Researcher: The target is bacterial aspartate 1-decarboxylase: MERIMFRAKIHRATVTQADLDYVGSVTIDQDLLDAADILVNERVDIYNITNGNRLSTYALSGPRGSGVIGINGAAAHLVQPGDLVIIAAYGNFSEEEARTLEPRVVLVDAQNRILDLQPA

The starting nanobody, numbered sequentially along its chain, is: QVQLVETGGGLVQPGGSLRLSCTASGFIFRIYDMRWVRQAPGKGLEWLSGIDVWGRTTTYADSVKGRFTISRDNAKNTLYLQMNSLQPDDTAVYFCAAGVAHRGVNLEDLSVVDYWGQGTQVTVSS

Predicted structure:
Amino acid sequence: MERIMFRAKIHRATVTQADLDYVGSVTIDQDLLDAADILVNERVDIYNITNGNRLSTYALSGPRGSGVIGINGAAAHLVQPGDLVIIAAYGNFSEEEARTLEPRVVLVDAQNRILDLQPA
Amino acid sequence: QVQLVETGGGLVQPGGSLRLSCTASGFIFRIYDMRWVRQAPGKGLEWLSGIDVWGRTTTYADSVKGRFTISRDNAKNTLYLQMNSLQPDDTAVYFCAAGVAHRGVNLEDLSVVDYWGQGTQVTVSS
Repeated sequence: MERIMFRAKIHRATVTQADLDYVGSVTIDQDLLDAADILVNERVDIYNITNGNRLSTYALSGPRGSGVIGINGAAAHLVQPGDLVIIAAYGNFSEEEARTLEPRVVLVDAQNRILDLQPA
Repeated sequence: QVQLVETGGGLVQPGGSLRLSCTASGFIFRIYDMRWVRQAPGKGLEWLSGIDVWGRTTTYADSVKGRFTISRDNAKNTLYLQMNSLQPDDTAVYFCAAGVAHRGVNLEDLSVVDYWGQGTQVTVSS
């Protein structure tokens, strides 16, 4: 049996852009994607701490060190620049993998620069 | 500016020990799996050891298993290699190497290395 497991999050990141005119996705600084082990086109869930909204979308790469968190498309109605969000990733794991999984928590500052990588 | 700087190399007698250090700057060390690689004169690169971002998973080439110990200190952005029971055929330039940690990538895989150190010479001779 495979289990759907939380495997990574980018914790309390600041939304930097919201653009209604683009196809729905989230653009994320590639340094953050690397820290969380999130691939381009991978599904992510976004939990808006500021307003309580939640959405699912897919990740796109933004420039390294830019701090970009850009919510595009119809999802831009659910967020505003300056909102704090959690960007979470889940995966399918075998029973054995699930029991040894060490989820990653990426901690960031107000400019979305990486402060630390911690186990969950 | 990314840098990986190895120190601790030198001349040592057979049976001796050395401890190599590799100090990182200009990139986020704690999200990288780290590796030690050597190149003997006139030879290709030989992967020696790897360590994951947590410092928990370590791997070794058969040629150095039991003699070499890899470790890392994420607070100091430093990777280490303790080398014991050194022999003349351990003579080489030793490099540290960094690759971003991805699930399913083996620590011995050099194709995923993003950053290489400058190298430090280790010479084992009578």

Modeller: All structures and binding outcomes here come from a structure prediction model, not from laboratory measurement.

Researcher: What does W54→F in the binder's CDR2 do?

Modeller: Predicted binding is about the same, so the parent sequence, our running best, keeps W54. Phenylalanine still lies against target L117, Q118 and P119 but loses the hydrogen bond to target E102, while binder R56 gains contact with P119. The ring's packing seems to matter more than that bond.

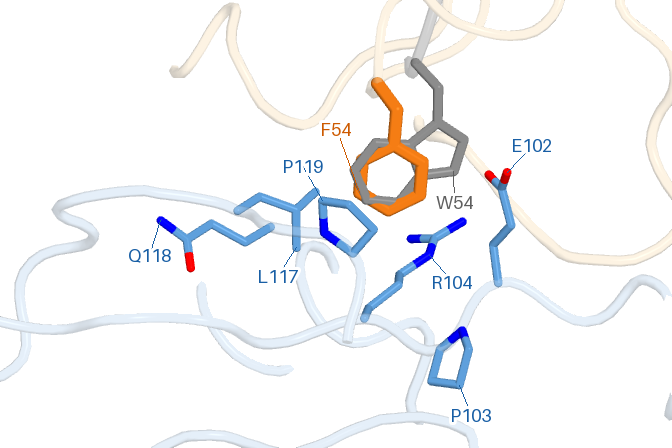
W54→F near target E102, R104 and L117 to P119, with the old side chain gray, the new one orange and target residues blue. Here and below, any dashes link polar atoms that lie close in one sampled model; some don't hold up in repeat predictions, and the text doesn't count them.

Researcher: And H102→Y in CDR3?

Modeller: Predicted binding is weaker, and H102 stays. Histidine hydrogen-bonds to target D37, whereas the tyrosine mutant cannot be placed reliably. The longer ring may not fit where that bond forms.

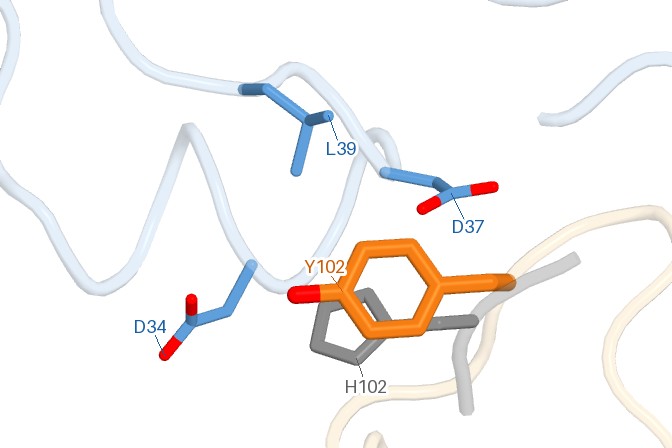
H102→Y beside target D34, D37 and L39.

Researcher: How does V100→T, in the same loop, fare?

Modeller: It leaves predicted binding essentially unchanged. Both side chains rest against target D34, and their similar branched shapes probably explain the tie. The parent sequence keeps valine.

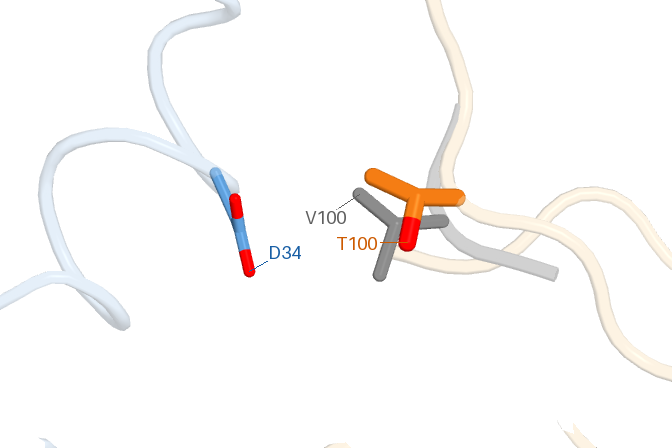
V100→T beside target D34.

Researcher: What about R56→T in CDR2?

Modeller: Predicted binding is far weaker, so the edit is dropped. Arginine forms a salt bridge with target E102, and without it the model finds no convincing arrangement. Short, uncharged threonine presumably cannot replace that pairing.

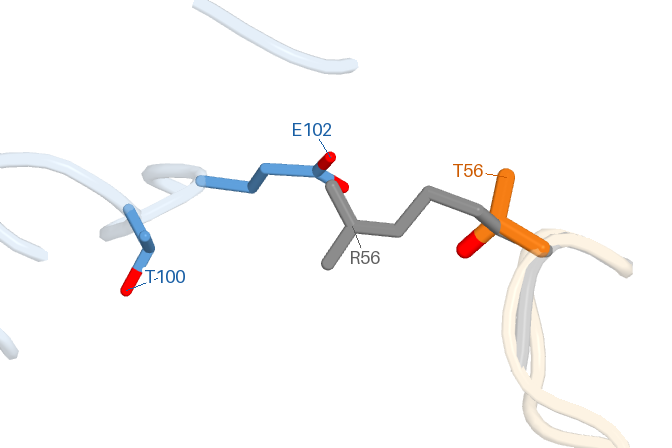
R56→T laid onto the parent sequence's pose, near target T100 and E102.

Researcher: What happens with Y32→R in CDR1?

Modeller: This mutant has stronger predicted binding and becomes the parent sequence. Tyrosine has no lasting contact, while arginine forms a salt bridge with target D34. That apparently outweighs both the nearby positive charge of target R64 and the loss of binder R103's salt bridge to target E97.

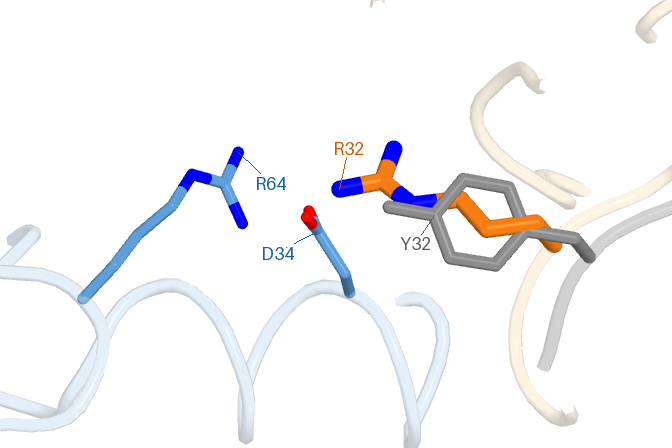
Y32→R with target D34 and R64.

Researcher: And A101→S in CDR3?

Modeller: Predicted binding is stronger, and the edit is carried forward. Serine keeps alanine's backbone hydrogen bond to target R104 and adds another through its hydroxyl. The likely benefit is an extra polar contact for very little bulk.

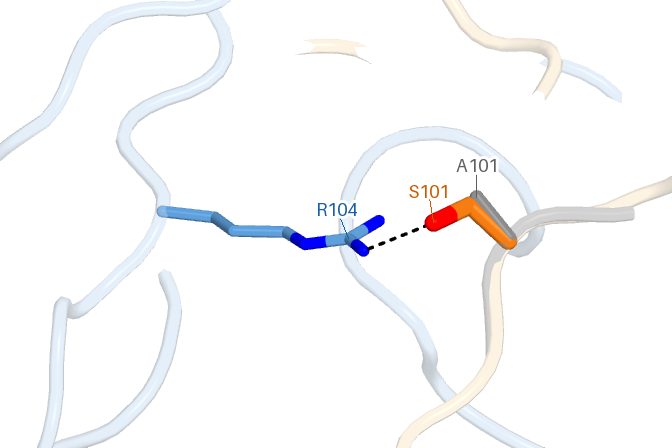
A101→S beside target R104.

Researcher: What does S101→R do at that position?

Modeller: It makes predicted binding far weaker, so S101 stays. Serine's hydrogen bonds to target R104 give way to an uncertain pose. A long, positive side chain could both crowd and repel that target arginine.

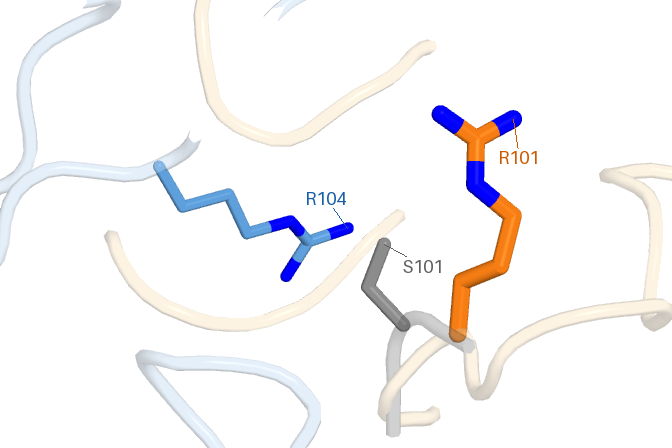
S101→R beside target R104.

Researcher: What about R32→Y, with S101 now present?

Modeller: The reversal weakens predicted binding, and the parent sequence keeps R32. The salt bridge to target D34 disappears and tyrosine finds no stable partner, although binder H102 gains packing against target D37. This supports the idea that the bridge is useful.

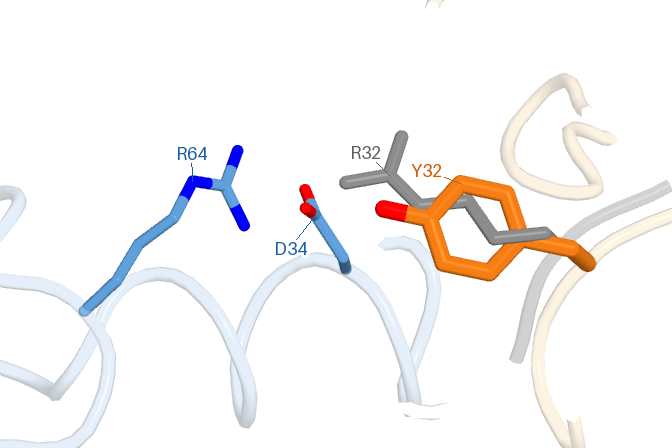
R32→Y with target D34 and R64.

Researcher: How does R30→F in CDR1 fare?

Modeller: Predicted binding is stronger, so F30 joins the parent sequence. Arginine makes a salt bridge with target D116 and touches target L117, also hydrogen-bonding to its backbone. Phenylalanine instead lies along target I114, L115, D116 and L117. This largely hydrophobic stretch seems to favor nonpolar coverage over the charge pair.

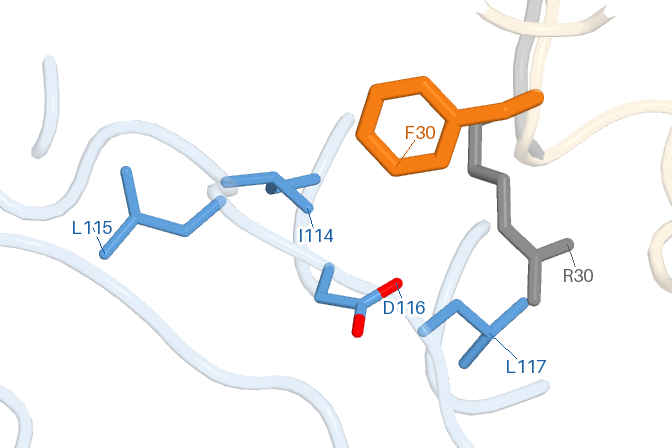
R30→F along target I114, L115, D116 and L117.

Researcher: And V53→P in CDR2?

Modeller: It strengthens predicted binding and is kept. Valine touches target L117, whereas proline has no consistent contact. Binder I31 now meets L117, binder F30 leaves it, and binder R103 comes near the like-charged target R104. These shifts do not clearly explain the gain, though proline might favor a suitable loop shape.

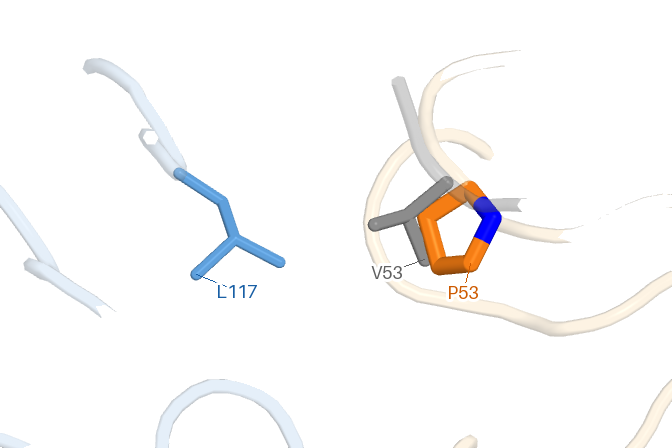
V53→P near target L117.

Researcher: What happens with V100→A in CDR3?

Modeller: Predicted binding becomes far weaker, and V100 stays. Alanine loses the contact with target D34, and binder F30 loses its contact with target D116. Since threonine is tolerated in the earlier mutant, this position probably needs bulk more than a strictly nonpolar side chain.

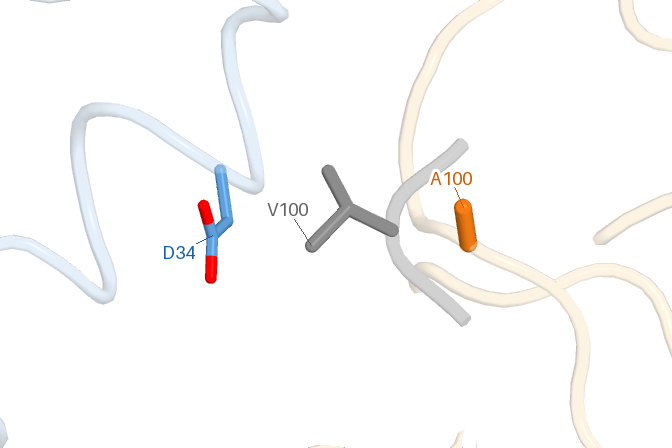
V100→A near target D34.

Researcher: What does F30→M do in CDR1?

Modeller: There is no real change in predicted binding, so the parent sequence retains F30. Phenylalanine now contacts target I114 and D116, and methionine covers both plus target L115. A sizeable hydrophobic side chain appears sufficient, with or without a ring.

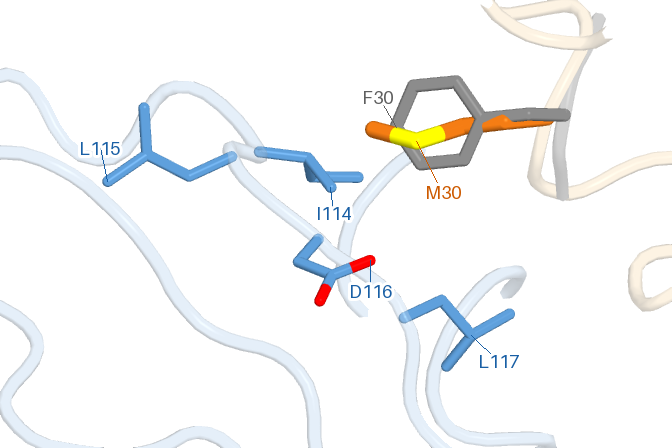
F30→M along target I114, L115, D116 and L117.

Researcher: And Y115→S in the binder's CDR3?

Modeller: Predicted binding is far weaker, and the edit is set aside. Tyrosine only grazes target R64 and serine makes no steady contact, so the direct contacts explain little. However, binder R32 loses its salt bridge to target D34, while binder R103 moves away from target R104 and regains its bridge to target E97. Tyrosine may support the loops in a way that positions R32.

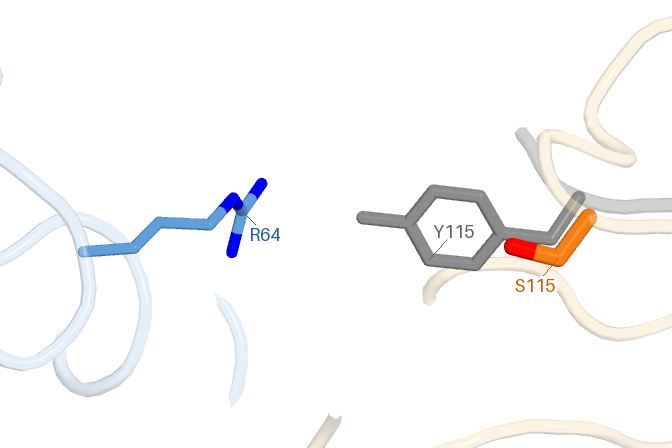
Y115→S near target R64.

Researcher: How does R56→K in CDR2 compare?

Modeller: It gives weaker predicted binding, so R56 remains. Arginine pairs with target E102 and rests against target P119. Lysine does neither, and hydrogen-bonds to the backbone of target A120 instead. Taken with the threonine mutant, this suggests that arginine's reach and broad charged tip matter, beyond positive charge alone.

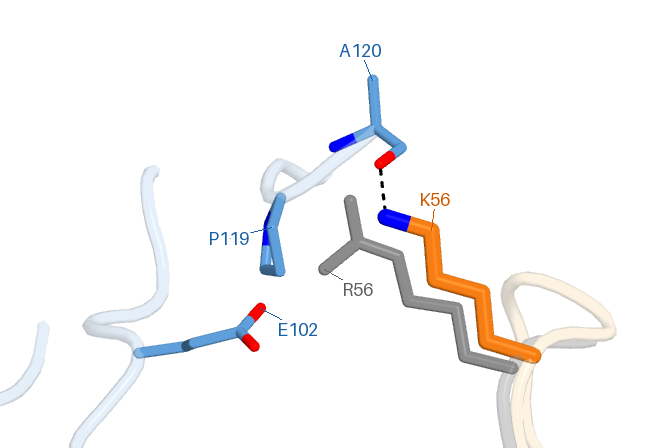
R56→K with target E102, P119 and A120.

Researcher: What about I31→Y in CDR1?

Modeller: That mutant's predicted binding is far weaker, and I31 is retained. Isoleucine nestles among target A35, I114 and L117, while tyrosine yields no trustworthy pose. Its large ring and hydroxyl probably fit this hydrophobic spot poorly.

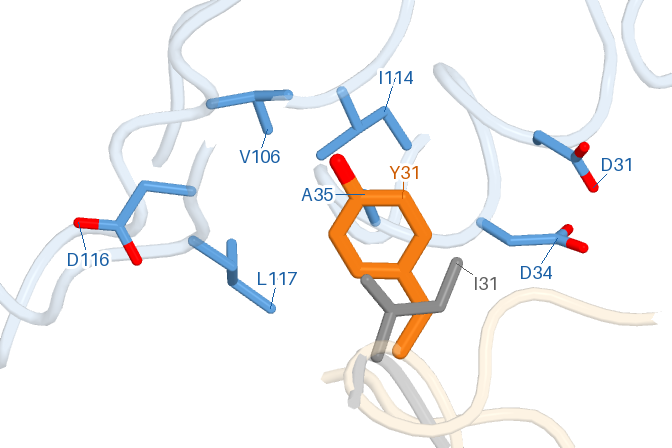
I31→Y laid onto the parent sequence's pose, near target residues including A35, I114 and L117.

Researcher: Which design comes out best overall?

Modeller: The one carrying R30→F, Y32→R, V53→P and A101→S. Its predicted binding is far stronger than the starting nanobody's, and its interface is modelled with confidence. Its sequence is: QVQLVETGGGLVQPGGSLRLSCTASGFIFFIRDMRWVRQAPGKGLEWLSGIDPWGRTTTYADSVKGRFTISRDNAKNTLYLQMNSLQPDDTAVYFCAAGVSHRGVNLEDLSVVDYWGQGTQVTVSS

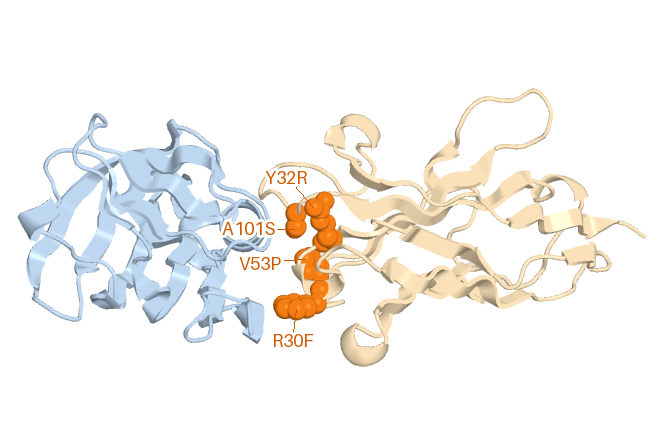
The whole final complex, with the target pale blue, the binder pale orange and side chains that differ from the start as orange spheres.

Researcher: What does this target want from a binder?

Modeller: The predictions favor hydrophobic coverage of target A35 and the stretch from I114 to P119. On the binder, that means phenylalanine or methionine at 30, isoleucine at 31 and an aromatic ring at 54. They also favor specific partners for the target's charged residues: binder R32 for D34, binder R56 for E102, binder H102 for D37 and the small hydroxyl of binder S101 for R104. Binder position 100 suits a branched, valine-sized side chain against target D34, while binder P53 and Y115 seem to help indirectly.

The predictions argue against tyrosine at binder 31 or 102, arginine at 101, shrinking 100 or 115, and replacing R56, even with lysine.